Mutating a minibinder against an Oscillatoria outer membrane protein

The target is an outer membrane protein/peptidoglycan-associated (lipo)protein from Oscillatoria acuminata, or possibly one domain of it. Its site spans a helix, neighboring strands and loops toward both ends of the chain.

Target sequence: MGVTRPSQPVTPSEVGGDKAQGKSEFNPRKNPVAQIYFPTNDSKLDSQDIGILFLLANALEGAEFVSLNFYGYADKREAVDYNLQLTDLRTASVSSRLLTLLDKQNVNDYEALDVPLSEIERPQNGTTAEELKPFRRVDIEIQQLKSHIPQVK

Starting binder, 81 residues: MLIEEILEKFEKMDEEELEELQKEYEKIQEKQRNGQELSRNEIQISILMQIFYLILMQQNSEGEKSGGKRRRKRKKRRRRR

Predicted structure:
């Protein structure tokens, strides 16, 4: 059992791992709030992607501060260097669009961190573009959210 | 949807309704792990649940400041590129 471990984003799904207590807990730890998928060799956003970002920006309206991380992934079919550039473009496409939407939604202060990760996620089972689609994406994580908590509506 | 509307929606739910929503969210997370596309309604649920949990965590965090003094870098920035 070598040092090779699955190269998945570390935290997104583990509400499910120890959820014996999950029924009474609301702890969304490091799970992506949204995922944007891409065609092979593509970093452009389509209308569905923009709709997702709009829903997210709408939900964040009025936040005093939001910190966002964008993790970019590619499937295994190209070289690591090529995929690093591709994932850099993917994260930039998503982050620049979302931040523009946040400005329009009166989010007062925000930080963004783009994290291009190339094809690091493993294992990647599959051989066709369709089978490898889950590995061509940007995960959006809300790292921190600060909001004014109203007492009455 | 405003954060205020999110909070109001959850405030009006009883424990049973929250448990059912939590179960739905868990199903959504499973779909995400499997690379399955979410419907628009499922995407909205995912967003609402995460924002709600983060606000709850904010409430707990603001009630205490431990571990010495910490400061946060606060910058408004656009990830341009």
């Amino acid at each position: 059992m070598g040092v090779t471990r699955p190269s998945q984003p570390v935290t997104p799904s583990e509400v499910g791992g120890d959820k014996a207590q999950g029924k009474s807990e609301f702890n969304p730890r490091k799970n992506p709030v949204a995922q944007i998928y891409f065609p092979t060799n593509d970093s452009k956003l389509d209308s569905q992607d923009i709709g997702i970002l709009f829903l997210l920006a709408n939900a964040l309206e009025g936040a005093e501060f939001v910190s966002l991380n964008f993790y970019g992934y590619a499937d295994k079919r190209e070289a690591v260097d090529y995929n690093l550039q591709l994932t850099d473009l993917r994260t930039a496409s998503v982050s620049s669009r979302l931040l523009t939407l946040l400005d329009k939604q009166n989010v007062n202060d925000y930080e963004a961190l783009d994290v291009p990760l190339s094809e690091i996620e493993r294992p990647q089972n599959g051989t066709t573009a369709e089978e490898l689609k889950p590995f061509r994406r940007v995960d959006i994580e809300i790292q921190q959210l600060k909001s004014h908590i109203p007492q009455v509506k | 949807m405003l954060i205020e509307e999110i909070l109001e929606k959850f405030e009006k739910m009883d424990e049973e309704e929250l448990e059912e929503l939590q179960k739905e969210y868990e199903k959504i997370q499973e779909k995400q792990r499997n690379g399955q596309e979410l419907s628009r309604n499922e995407i909205q649920i995912s967003i609402l649940m995460q924002i709600f949990y983060l606000i709850l965590m904010q409430q707990n965090s603001e009630g205490e400041k431990s571990g010495g003094k910490r400061r946060r870098k606060r910058k408004k920035r656009r990830r341009r590129r």

The binder's third helix lies across target V33, L55, L56, A59 and L60, while its first helix sits near target A63 and P150. Every structure here is a model, and every verdict on binding is a prediction drawn from such models, with nothing measured. Each candidate carries mutations made on the incumbent, the best design so far, and is compared with it.

For the L2K+L7Y variant, the interface is predicted to bind better. Near the binder's N-terminus, L2 only grazes target N58, A59 and E61, whereas K2 rests against E61, a plausible partner for a positive side chain. In the first helix, position 7 trades target P150 for I149. The pose shifts, and binder I3 gains a backbone hydrogen bond with target E61 and contact with L145. Neither mutation can take the credit alone, and both carry forward.

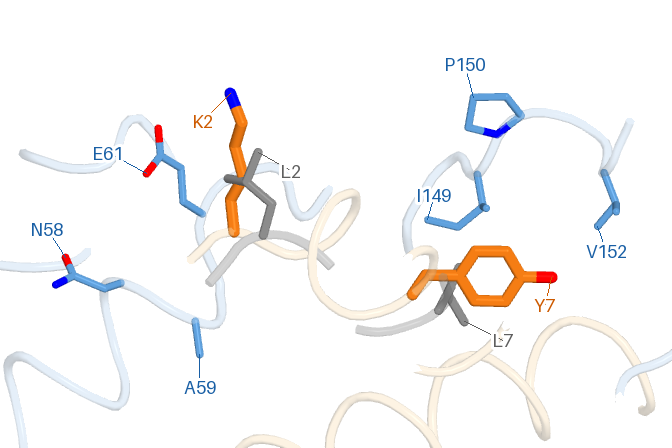
L2K+L7Y near target E61, I149 and P150, with old side chains gray, new ones orange and target residues blue. Each close-up shows one of several predicted models, with close polar atoms joined by dashes; the text follows the consensus of the predictions, so the two can differ.

L18F on the target is a predicted improvement. Neither side chain holds a steady target contact from this spot in the second helix, and the shifted pose loses contacts at target S147 and F26. The contacts do not explain the gain, but F18 joins the incumbent.

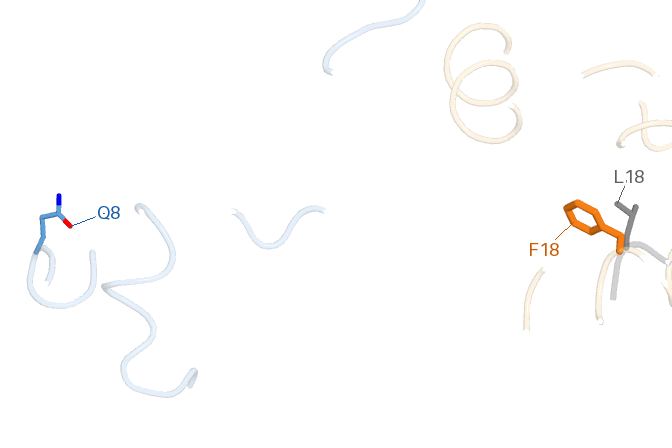
L18F with target Q8.

With I47F+I51R, the binder is expected to be far looser than the incumbent. In the third helix, I47 lies against target L55 and L56, and I51 against A59 and L60. The variant has no reliable pose. Extra bulk or a buried charge could each disrupt this nonpolar patch, and the pair does not separate them.

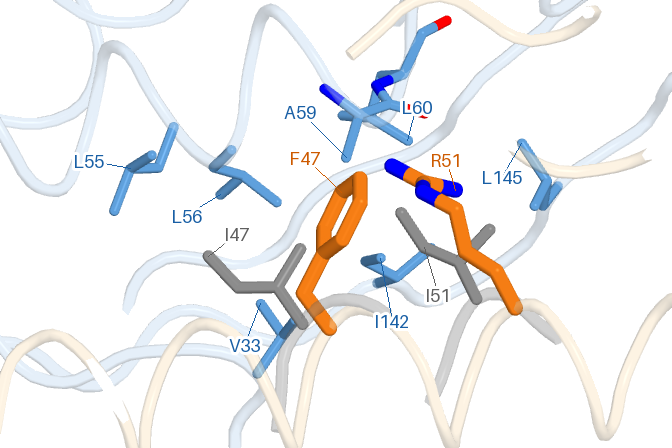
I47F+I51R laid onto the earlier pose, near target L55, L56, A59 and L60.

For I47E, the predicted binding is far worse. The model again cannot place the binder with confidence. A carboxylate against target L55 and L56 would presumably give up water without finding a partner.

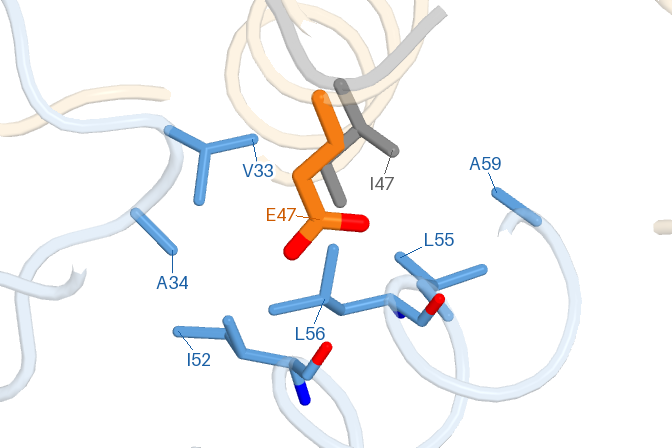
I47E laid onto the earlier pose, near target V33, L55 and L56.

I47K on the target is a large predicted impairment, also without a dependable pose. Since both charges fail, the likely need at binder position 47 is nonpolar packing against the target's leucines. I47 stays.

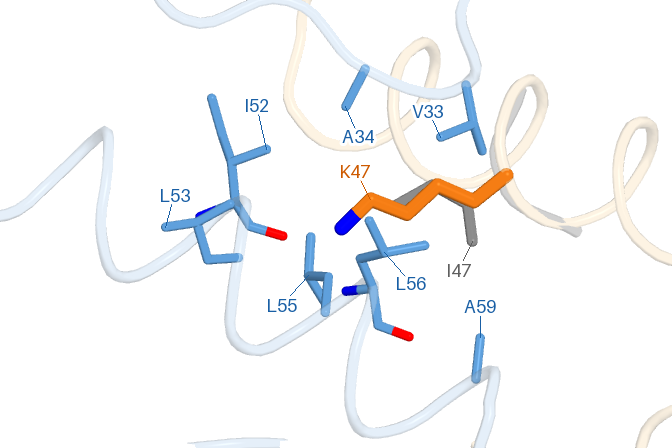
I47K laid onto the earlier pose, near target V33, L55 and L56.

With E4K+Q50R, the binder is modelled as looser than the incumbent. Binder E4 just brushes target I149, and K4 holds no steady contact. In the third helix, Q50 touches target V33 and hydrogen bonds to the N31 backbone. R50 reaches further, adding target F26 and hydrogen bonding to N31 and the P32 backbone. The richer contacts do not translate into a better result, and the loss cannot be assigned to either mutation.

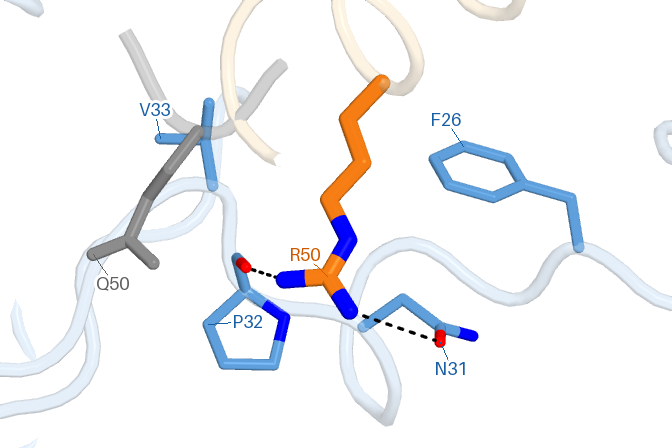
Q50R near target F26, N31, P32 and V33, with the old binder laid onto the new pose.

For L48F, the interface is predicted to bind about the same. Both side chains only skim target A59 from the third helix, so the ring apparently finds little to engage. L48 stays.

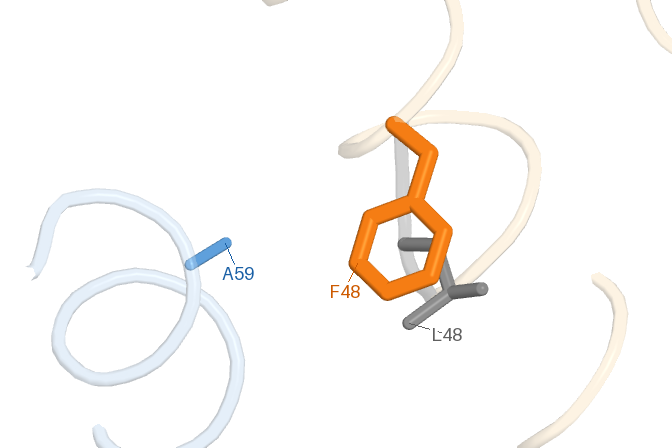
L48F beside target A59, with the old binder laid onto the new pose.

Y7K on the target is a predicted impairment. Binder Y7 lies against target I149, and K7 exchanges this for a hydrogen bond to the H148 backbone. An aromatic face on a nonpolar side chain seems worth more here than a polar contact from a flexible lysine.

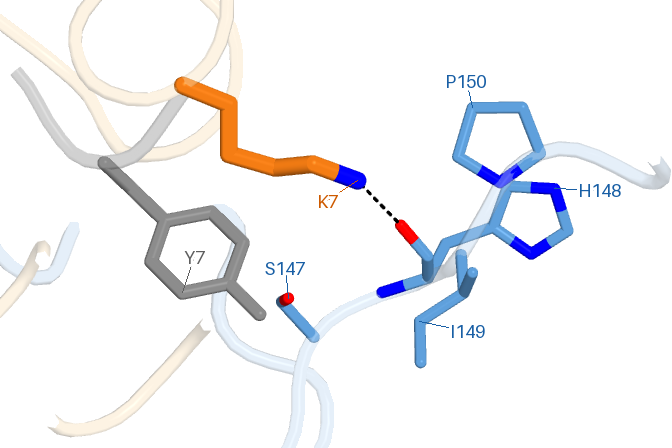
Y7K near target H148 and I149, with the old binder laid onto the new pose.

With G35A, the binder is expected to be on par with the incumbent. This loop glycine sits at the fringe of target Y37 and P134, and the added methyl group settles against P134. The contact appears too minor to matter, and G35 stays.

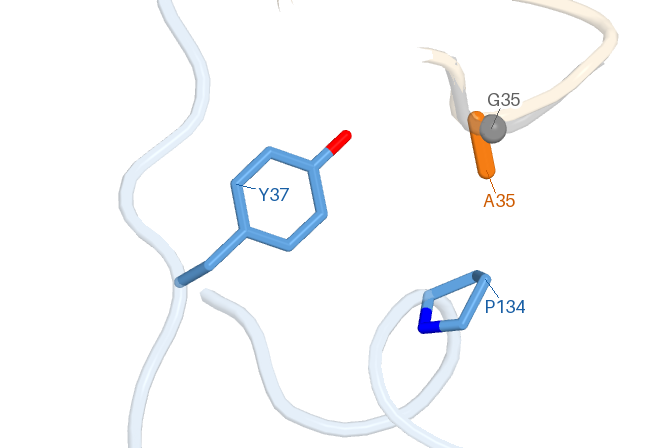
G35A near target Y37 and P134, with the old binder laid onto the new pose.

For L54V, the modelled interface binds worse. In the third helix, L54 meets target I142, while V54 touches F26, I142 and L145 in a shifted pose. The contacts alone do not account for the loss. Valine is shorter and less favorable in a helix, either of which may contribute.

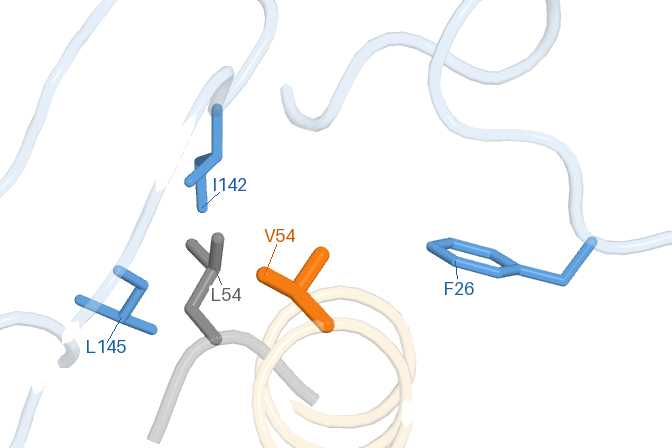
L54V near target F26, I142 and L145, with the old binder laid onto the new pose.

Q50T on the target is a predicted improvement. Threonine keeps the contact with target V33 and gives up the hydrogen bond to the N31 backbone. As the pose adjusts, binder S46 hydrogen bonds to the V33 backbone, and binder Q29 and E37 reach target F26 and Y37. A compact side chain may let the helix seat better, a reading consistent with the earlier arginine candidate. T50 carries forward.

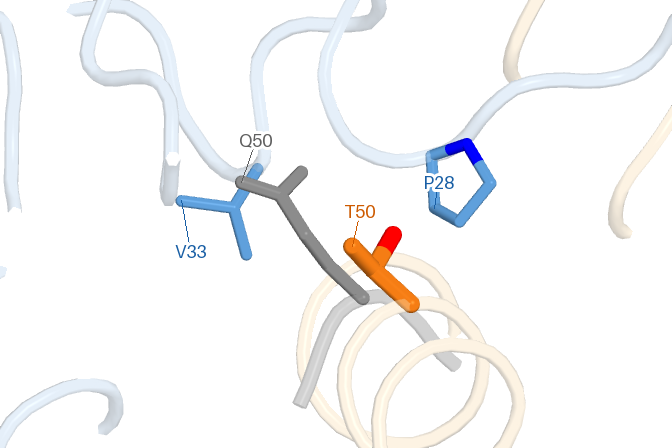
Q50T near target P28 and V33, with the old binder laid onto the new pose.

With R79K, the binder is predicted to match the incumbent. Neither residue, in the strand of the basic tail, has a steady target contact in these models, and the charge is preserved. R79 stays.

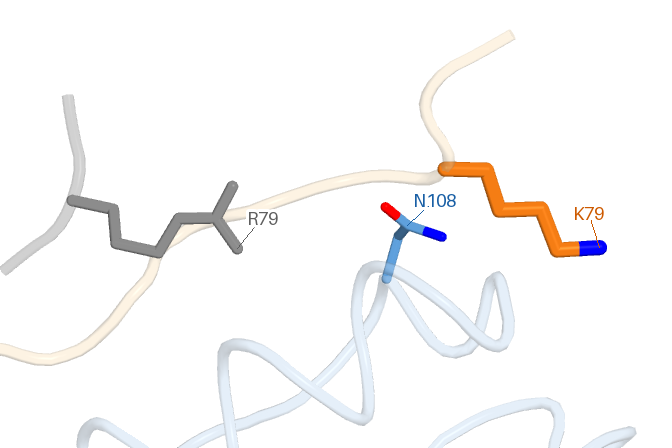
R79K with target N108, with the old binder laid onto the new pose.

For K2H, the interface is expected to bind no differently. Histidine leans on target E61 as lysine does, which suggests that a full positive charge is not essential there. K2 stays.

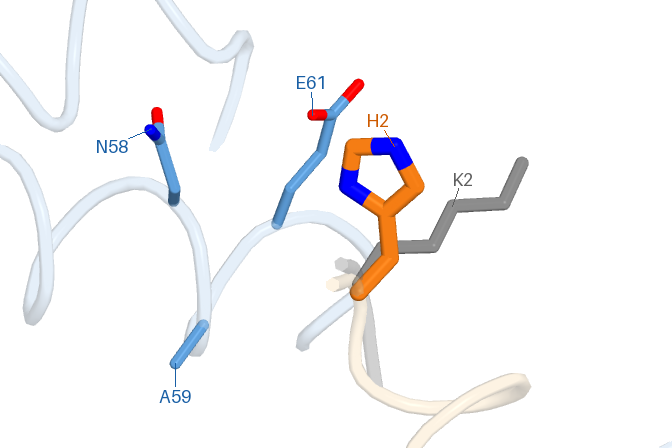
K2H near target N58, A59 and E61.

I3A+R79A on the target is a predicted impairment. From the first helix, I3 nestles among target L60, E61, G62, A63, L145 and I149 and makes a backbone hydrogen bond with E61. A3 keeps only a backbone hydrogen bond, now with target A59. In the tail, A79 picks up target L113 and backbone pairing with D114, where R79 has nothing steady.

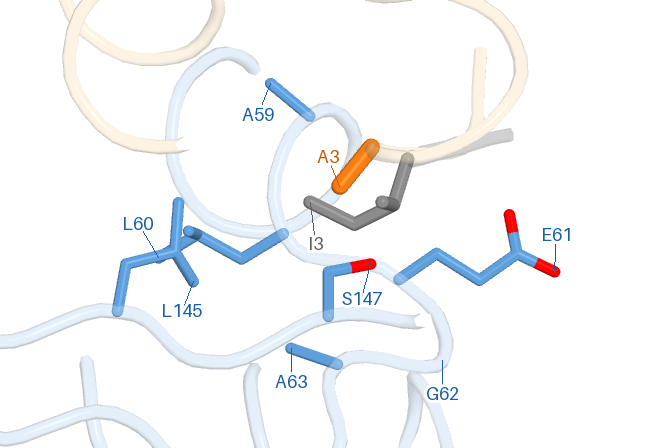
I3A near target L60, E61, A63 and L145.

With I3A alone, the binder is again modelled as looser than the incumbent. The same packing disappears, so this mutation is enough to cause a loss without R79A. A methyl group is probably too small to fill the space between target L60 and L145. I3 stays.

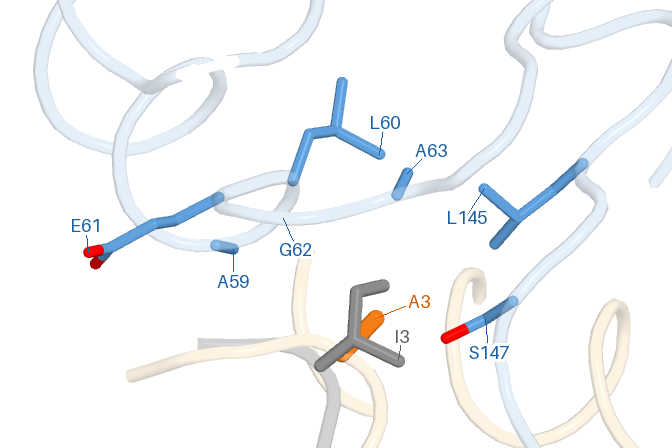
I3A alone, near target L60, A63 and L145.

For Q58D, the interface is predicted to bind better. Late in the third helix, Q58 contacts target K146 and hydrogen bonds to the S147 backbone. D58 keeps both, and adds contact with L145 and a hydrogen bond to the S147 side chain. The short carboxylate seems well placed to accept these bonds, and nearby K146 may favor its charge, although no salt bridge appears. Binder Q59 and K76 also gain hydrogen bonds to the target backbone. D58 carries forward.

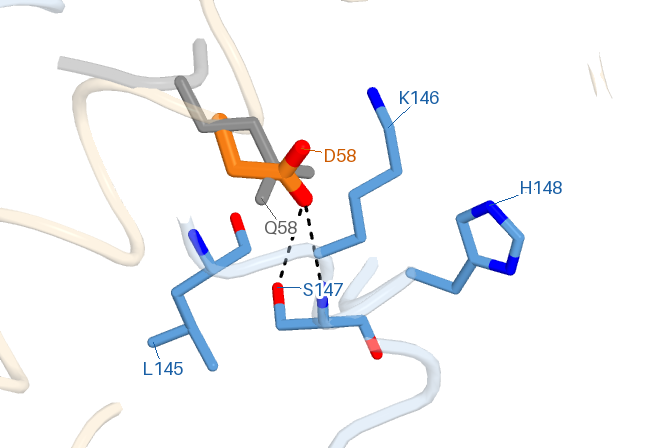
Q58D near target L145, K146 and S147.

I51Y on the target is a large predicted impairment. Tyrosine retains target A59 and L60, hydrogen bonds to their backbone and reaches L145. However, the pose shifts, and binder I3 loses its contacts with target E61 and G62, including the backbone hydrogen bond. The larger ring plausibly displaces that neighboring anchor.

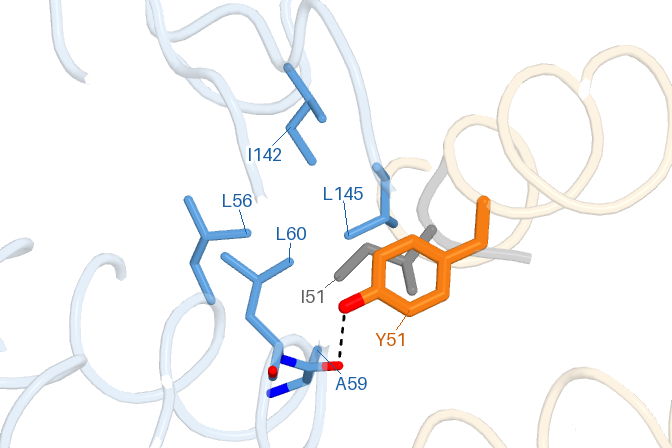
I51Y near target A59, L60 and L145.

With S66E, the binder is expected to be level with the incumbent. Neither loop residue touches the target steadily, and a new contact between binder K73 and target D109 brings no clear benefit. S66 stays.

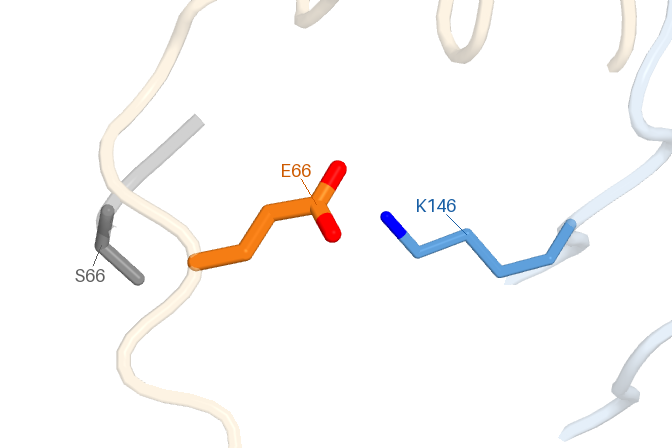
S66E with target K146.

The best design overall is L2K+L7Y+L18F+Q50T+Q58D. It is predicted to bind far better than the start, with a confidently modelled interface.

Final binder: MKIEEIYEKFEKMDEEEFEELQKEYEKIQEKQRNGQELSRNEIQISILMTIFYLILMDQNSEGEKSGGKRRRKRKKRRRRR

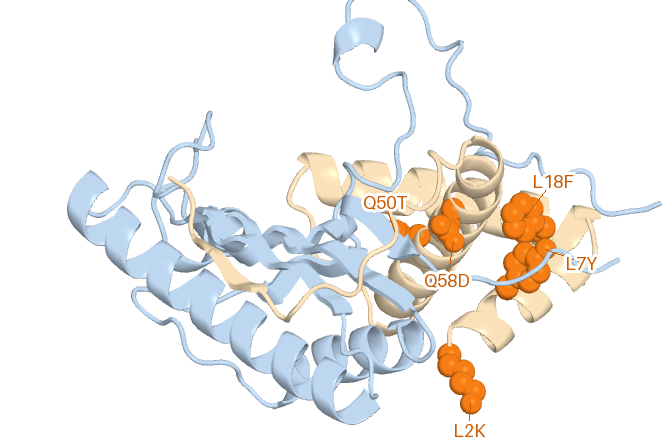
The final complex, with the target pale blue, the binder pale orange and side chains that differ from the start as orange spheres.

The predictions favor a snug aliphatic core for this target: binder I47 on target V33, L55 and L56, I51 on A59 and L60, I3 between L60 and L145, and L54 on I142 and L145. Around it, they favor tyrosine over lysine at binder position 7 against target I149, a compact threonine at 50 against V33, and aspartate at 58 to hydrogen bond with S147. Lysine or histidine serves at binder position 2 beside target E61. F18 is also favored for unclear reasons, though it touches target R5 in the final model. The substitutions tried singly at binder positions 35, 48, 66 and 79 make little predicted difference. The models argue against charge at 47, larger side chains at 51 and smaller ones at 3 or 54, and against trusting added contacts that come at the expense of this core.